A lone glutamate lies among the valines, threonines, cysteines and basic residues on one face of a DUF2147 domain-containing protein from Lichenibacterium ramalinae. This face, made of strands and a short glycine loop, is the target site for a nanobody. All the structures described here, and every gain or loss in binding, come from computation and not from experiment.

Target sequence: MPCPRSLISGLVLSTVWFGSCAAGTAGAEGVWTREDGAGSVRIARCGDALCGHIVWLRDAAGPGRMGDRVFYDMKASAADRWSGSAHNPEDGRDYAGTMVLAGDRLVTEGCALGGLVCKTVRFLRRP

Starting nanobody: QVQLQESGGGLVQAGGSLRLSCAASGNDDDTASLGWYRQAPGKEREFVAAIRLLLPIKYADSVKGRFTISRDNAKNTVYLQMNSLKPEDTAVYYCASLNRRYWGQGTQVTVSS

Folding the sequences together gives this model.
Amino acid sequence: MPCPRSLISGLVLSTVWFGSCAAGTAGAEGVWTREDGAGSVRIARCGDALCGHIVWLRDAAGPGRMGDRVFYDMKASAADRWSGSAHNPEDGRDYAGTMVLAGDRLVTEGCALGGLVCKTVRFLRRP
Amino acid sequence: QVQLQESGGGLVQAGGSLRLSCAASGNDDDTASLGWYRQAPGKEREFVAAIRLLLPIKYADSVKGRFTISRDNAKNTVYLQMNSLKPEDTAVYYCASLNRRYWGQGTQVTVSS
């Protein structure tokens, strides 16, 4: 009986169901350290968006303060992309912010002046 | 520090093409988003094109459809392909970081009619 009851398809569906683990491990929440070592931020939910606060600074006499909110209203636009606002304590400006999760890196870009002035910061996930 | 070096300028007849190059060196954050600006004699410097890390490429309206900005990450070099050149494209072309902190020395483009 040549049965496509190779209900192995059902088994495949079960294994695909565990594919949802990627969403939990690929999230932007957690502690992230700037690649230049200058500081770390904690990304966490704030309502239906993400916020980011400084949790460590290499230079305590610099422009940022522990607990400063540097990302806010970051709303998901794709599985690995958020858009919202960023505050840069170095220049005191707020930027239209984008953050993208790429493996163990979080890449952020903030732009002002109609997108003609941009700053980029790259982070690594803190273990 | 960041250094930006333009090349590829020259004299070309109207309707012709040139490709400008901007070789970048320095830290990755300051060279992540780069742009081209130009300054004609007696005029203010104006935006031409930008390649942004996380946002779409941006062009000035005057060059859309004629100019193409691109990037070779292995060489850390940004290109400006300029097609259908017009005499009003005559200018010194500058490569710059989009935080506007770092500027190249410029390369002359002259389009003769």

Residues are numbered sequentially along each chain, without an antibody numbering scheme. In the starting model, the nanobody's CDR1 lies against target T120 and R122. Its CDR2 covers the glutamate, E109, and the neighboring valines, while CDR3 pairs backbone to backbone with target C118. Each design is made from the best one so far, the incumbent, and compared with it.

The first design carries L55R in CDR2, and predicted affinity falls sharply. The leucine rests against target C111, but with arginine there the complex has no reliable model. Although E109 offers an opposite charge nearby, the long side chain may be difficult to accommodate.

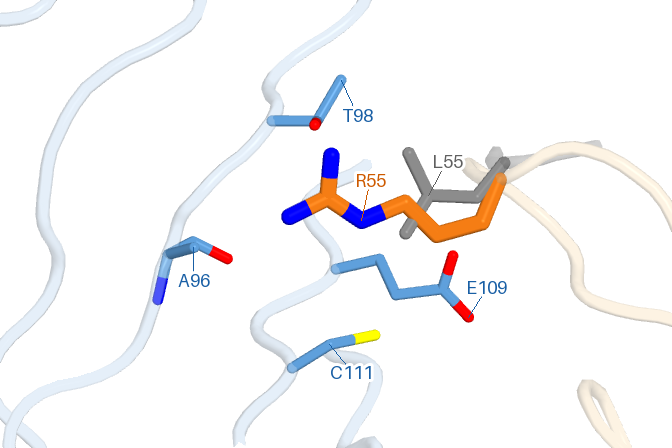
L55R overlaid on the earlier pose, with the old side chain in gray, the new one in orange and target T98, E109 and C111 in blue. In every panel, a dashed line is a polar contact in that particular model; a bond that most other predictions lack is treated as absent in the text.

A32P, in CDR1, brings a large fall in predicted affinity. The alanine sits against target T120, whereas the proline variant finds no dependable binding position. Proline restricts the backbone and removes an amide hydrogen, either of which could disturb the loop.

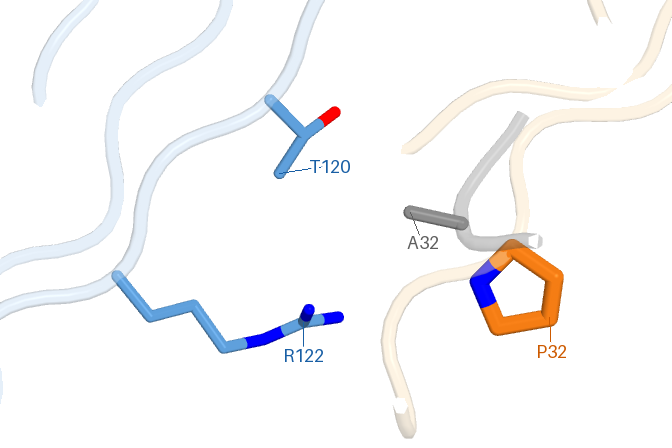
A32P overlaid on the earlier pose, near target T120 and R122.

With K58L in CDR2, predicted affinity rises. The lysine lies against target L116, and the leucine only grazes G115 and L116, so added contact does not explain the gain. An uncharged side chain may simply suit these nonpolar neighbors better. This design becomes the incumbent.

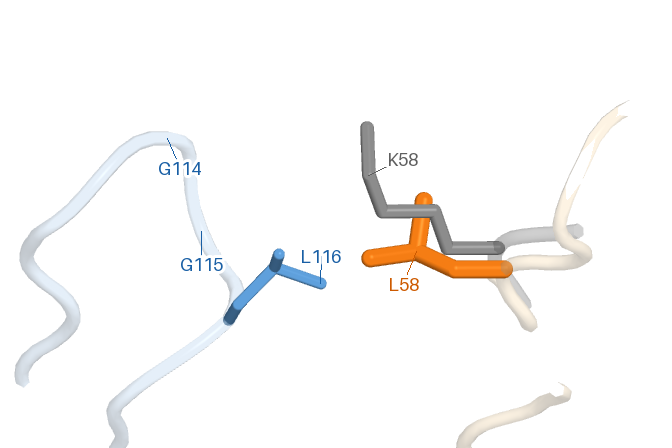
K58L beside target G114, G115 and L116.

Predicted affinity drops steeply with L53K. This CDR2 leucine touches target V107 and T120, and its backbone forms a hydrogen bond to E109. The lysine variant cannot be placed with confidence, perhaps because it brings a charge onto a largely nonpolar patch close to target R122.

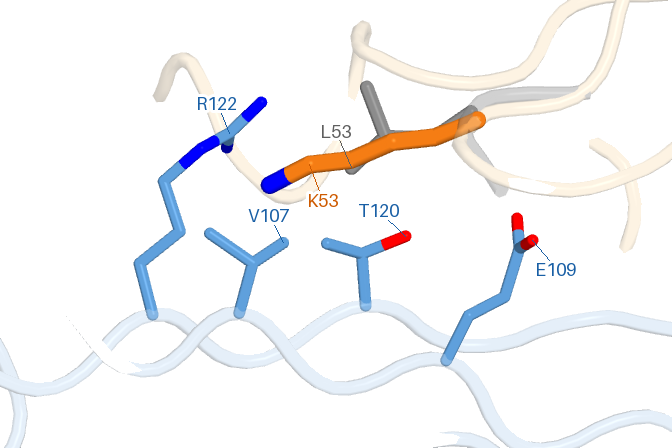
L53K overlaid on the earlier pose, with target V107, E109, T120 and R122.

The next design combines D28S and T31I in CDR1 with I57P in CDR2, and predicted affinity rises. Serine keeps the aspartate's backbone hydrogen bond to target R122, while positions 31 and 57 make no lasting contact before or after. Elsewhere, binder L58 settles against target G115, and binder R52 loses its hydrogen bond to that glycine's backbone. A change in loop shape is plausible, but no single replacement can be credited. All three pass into the new incumbent.

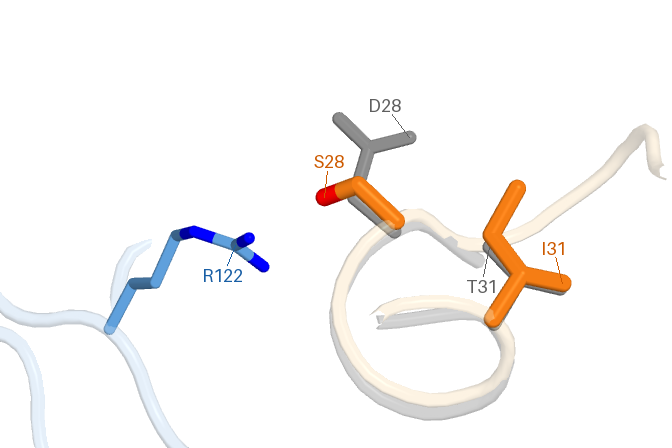
D28S and T31I, shown with target R122.

S33K, in CDR1, lowers predicted affinity greatly. The serine forms a hydrogen bond with target E109, and its replacement leaves no convincing model of the complex. Lysine could in principle pair with the glutamate, but it is probably too long for a gap that a hydroxyl already spans.

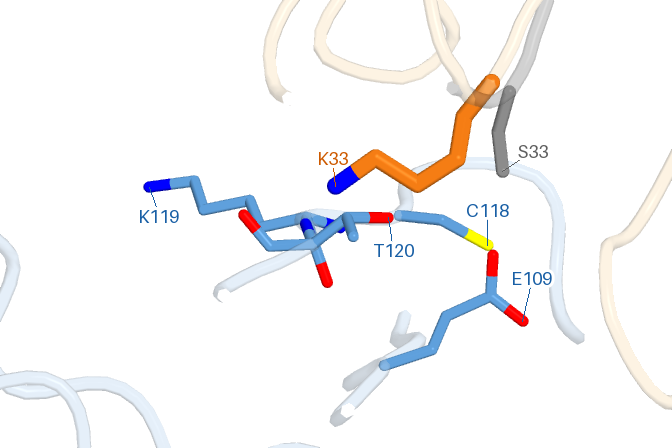
S33K overlaid on the earlier pose, near target E109, C118, K119 and T120.

L55S produces a rise in predicted affinity. In the incumbent, the leucine only brushes target R81, T98, E109 and C111. Serine forms hydrogen bonds to E109 through both its backbone and its side chain. Trading loose contact for a short donor that reaches the carboxylate is the likely source of the gain, and this design becomes the incumbent.

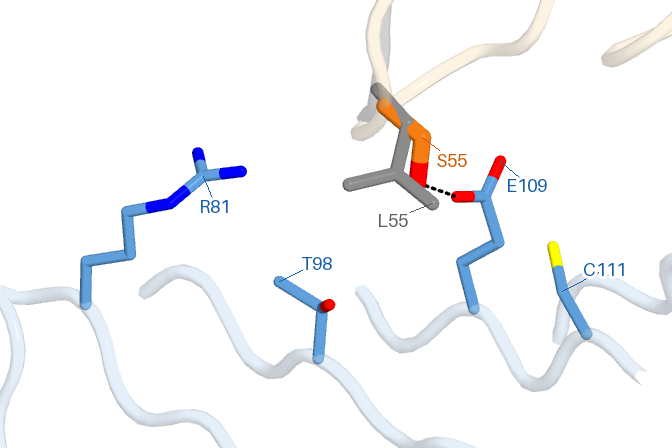
L55S among target R81, T98, E109 and C111.

When S28Y and L58F are joined by N99Q in CDR3, predicted affinity falls a long way. Tyrosine leans on target R122 in place of the serine's backbone hydrogen bond, and phenylalanine contacts L116 where leucine met G115. Glutamine only skims target C118 and K119, losing the asparagine's backbone pairing with C118. The lost hydrogen bonds may matter more than the aromatic contacts, though the three effects cannot be separated.

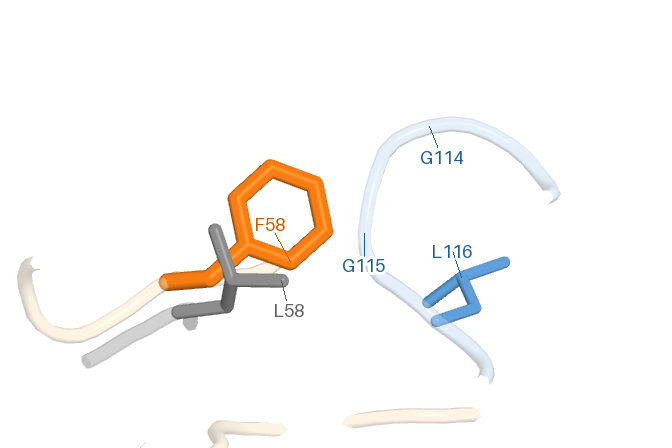
L58F beside target G114, G115 and L116.

S28P, L53Y and L54M together cause a steep fall in predicted affinity. In the incumbent, binder S28 bonds through its backbone to target R122, and L53 does the same to E109. Binder L54 nestles among target T98, V100, V107, T108 and E109, with backbone hydrogen bonds to R81 and E109. The variant's placement is uncertain, and any of these anchors could be the one disturbed.

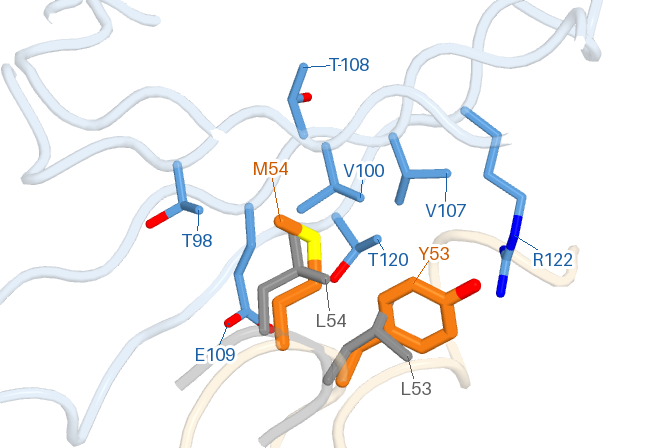
L54M and L53Y, with target T98, V100, V107, E109, T120 and R122.

Predicted affinity also falls heavily for S55R and L58I combined with R100P in CDR3. The replaced residues supply hydrogen bonds to target E109, contact with G115 and contact with V117, respectively, and no trustworthy pose emerges without them. Arginine at 55 has already fared badly alone, so this result says little about the other two.

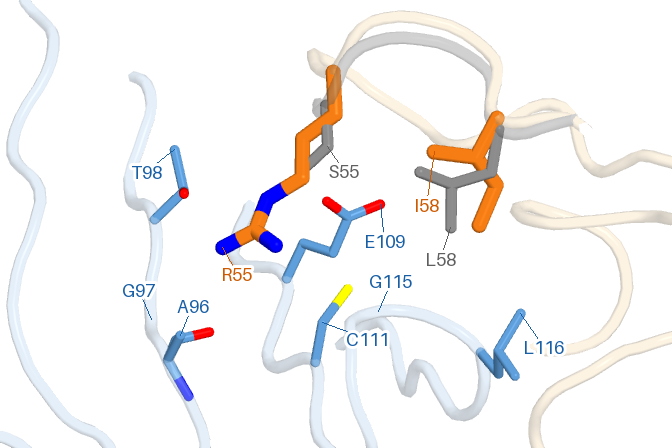
S55R and L58I overlaid on the earlier pose, with target T98, E109, C111, G115 and L116.

A design with L53Y and the CDR3 replacements L98Q and R100G shows a large fall in predicted affinity. Tyrosine keeps the backbone bond to target E109, adds contact with V107, T120 and R122, and forms a hydrogen bond to R122. Glutamine retains the backbone pairing with C118 and bonds to the backbone of L116, but gives up the leucine's packing against C118. Glycine loses the arginine's contact with V117. Weaker CDR3 packing may outweigh the additions, although the tyrosine could carry a cost of its own.

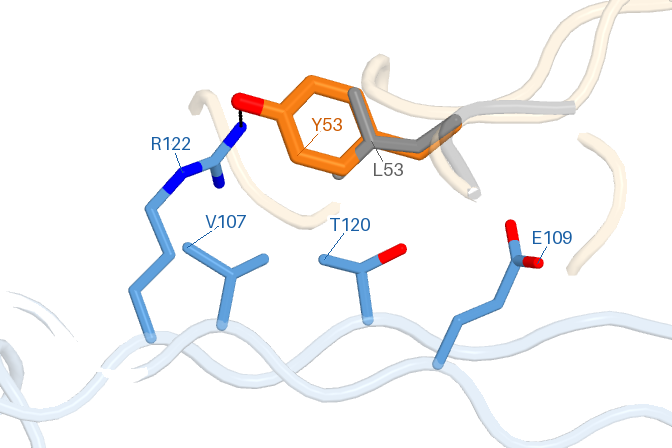
L53Y with target V107, E109, T120 and R122.

L98F alone sends predicted affinity sharply down. The leucine both lies against target C118 and pairs with its backbone, while the phenylalanine variant yields no reliable arrangement. The ring may be too bulky to let the two backbones meet.

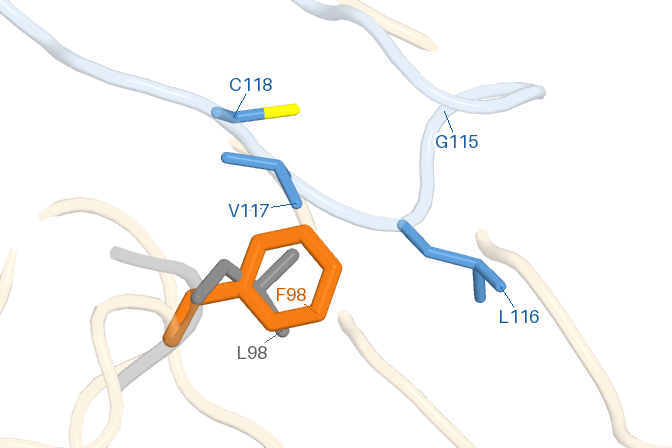
L98F near target G115, L116, V117 and C118.

For L54I, S55K and L98F together, the fall in predicted affinity is again large. The replacements alter the leucine beside the target's valines, the serine bonded to E109 and the leucine on C118, and the complex cannot be modelled confidently. L98F could account for this unaided, so the other two remain unjudged.

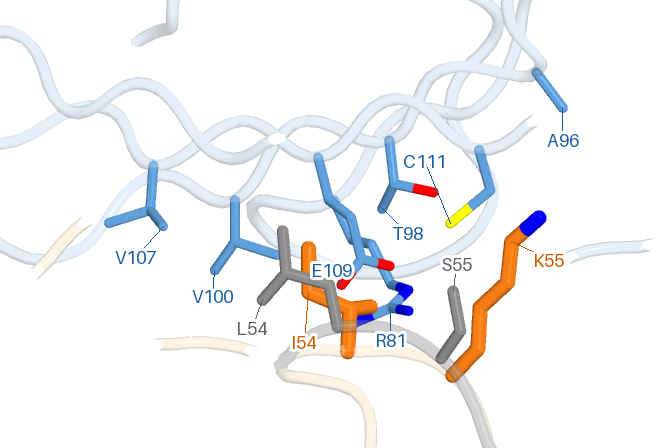
L54I and S55K overlaid on the earlier pose, with target R81, T98, V100, V107, E109 and C111.

S28T, R52S and L53F lower predicted affinity severely. In the incumbent, binder R52 rests on target C118, while the backbones of S28 and L53 bond to R122 and E109. The variant has no dependable pose. Shortening one CDR2 side chain while enlarging its neighbor may spoil the fit, but the cause is not isolated.

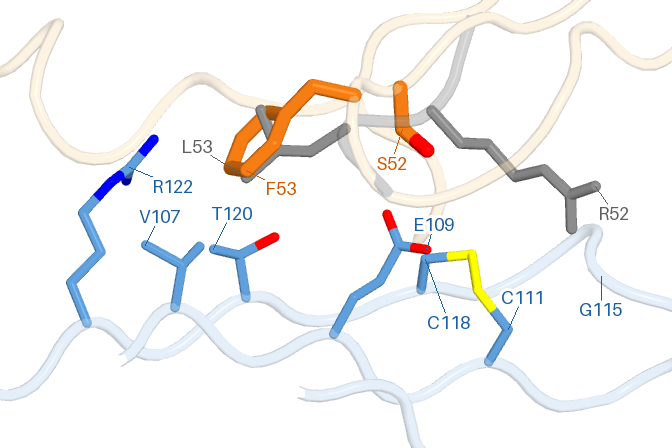
L53F and R52S overlaid on the earlier pose, with target V107, E109, C118, T120 and R122.

The combination of L54R, S55L and L58I gives a steep drop in predicted affinity. It puts a charge where leucine meets target V100 and V107, removes the hydroxyl bonded to E109 and reshapes the side chain on G115. No convincing pose results. Arginine at 54 is a reasonable suspect, since earlier incumbents tolerate leucine at 55, but it is not tested alone.

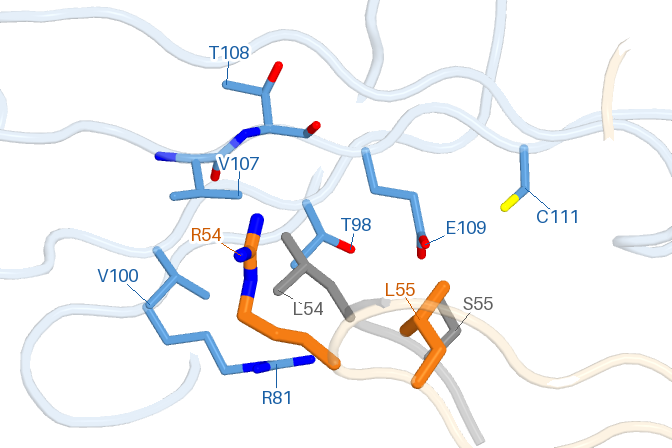
L54R and S55L overlaid on the earlier pose, with target R81, T98, V100, V107, E109 and C111.

With S55G, predicted affinity falls far below the incumbent's. Glycine hardly reaches target E109, and the serine's hydrogen bonds are gone. Small size alone therefore seems insufficient here: the hydroxyl probably matters, and glycine may also loosen the loop.

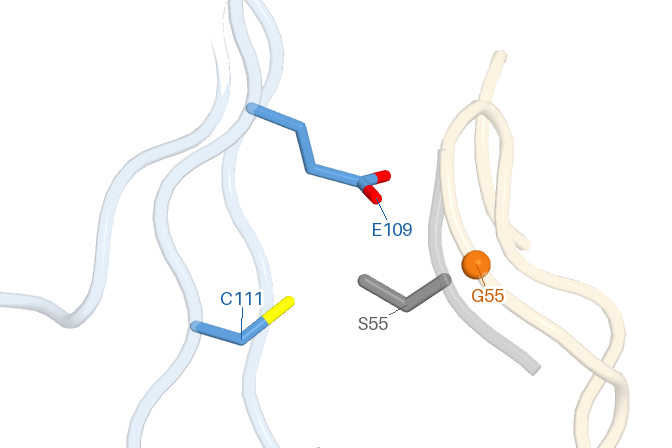
S55G near target E109 and C111.

Predicted affinity falls with L53V, though less severely. Valine keeps the backbone bond to target E109 and gains contact with T120. Elsewhere, binder L58 meets target L116, and binder D29 bonds to the backbone of R122 but also approaches the like charge of target D36. Binder S33 loses its hydrogen bond to E109. The shorter side chain appears to shift the interface at a net cost.

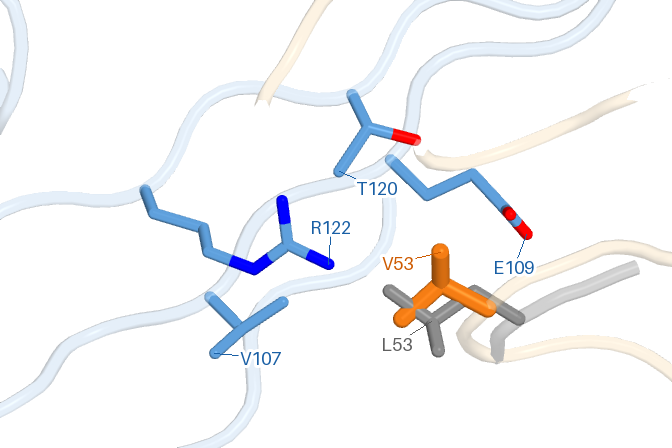
L53V with target V107, E109, T120 and R122.

S28R leaves predicted affinity essentially unchanged. In place of the serine's backbone bond to target R122, arginine makes a salt bridge with target E35 and lies against R122, which binder D29 now also packs against. The new charge sits close to target R105 and R122, however, so attraction and repulsion may cancel. The incumbent is retained.

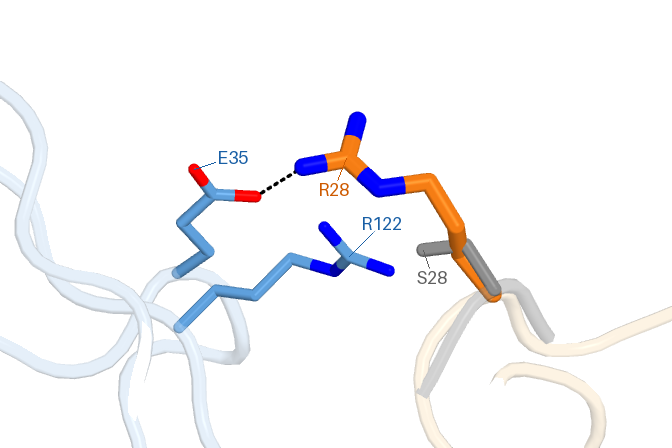
S28R with target E35 and R122.

D29I, in CDR1, brings a large fall in predicted affinity. The aspartate lies against target T120 and forms a salt bridge with R122, and the isoleucine variant cannot be placed reliably. A nonpolar side chain might still touch the threonine, but it cannot balance the arginine's charge.

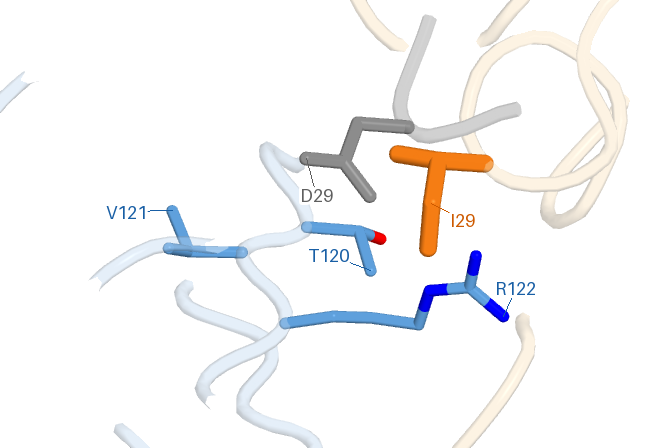
D29I overlaid on the earlier pose, near target T120, V121 and R122.

The best design overall is the one completed by L55S, which also carries D28S, T31I, I57P and K58L. Its interface is modelled with confidence, and its predicted affinity is far above that of the starting nanobody.

Final nanobody: QVQLQESGGGLVQAGGSLRLSCAASGNSDDIASLGWYRQAPGKEREFVAAIRLLSPPLYADSVKGRFTISRDNAKNTVYLQMNSLKPEDTAVYYCASLNRRYWGQGTQVTVSS

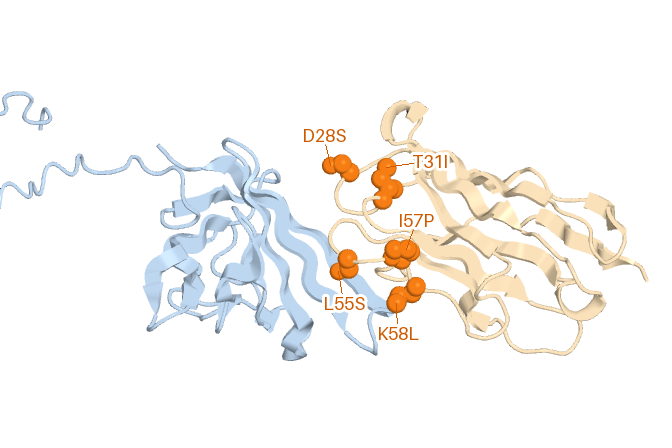
The final complex, with the target in pale blue, the nanobody in pale orange and the side chains that differ from the start as orange spheres.

On this target, the predictions favor a binder that meets E109 with short hydrogen-bond donors: serines at 33 and 55, supported by the backbone of positions 53 to 55. Leucine is preferred at 53 over lysine or valine. Leucine at 54 covers the patch around target V100 and V107, although its alternatives appear only in combinations. In CDR1, the models favor aspartate at 29 facing target R122 and alanine at 32 against T120, while position 28 accepts serine or arginine. In CDR3, they favor leucine at 98, with the backbones of 98 and 99 paired to target C118. Beside the target's glycine loop, leucine at 58 does better than lysine.

The predictions disfavor lysine at 33 and arginine at 55, despite the nearby glutamate, along with glycine at 55, proline at 32, phenylalanine at 98 and loss of the acid at 29. Across the site, they reward side chains sized to preserve the existing hydrogen bonds more than added bulk or charge.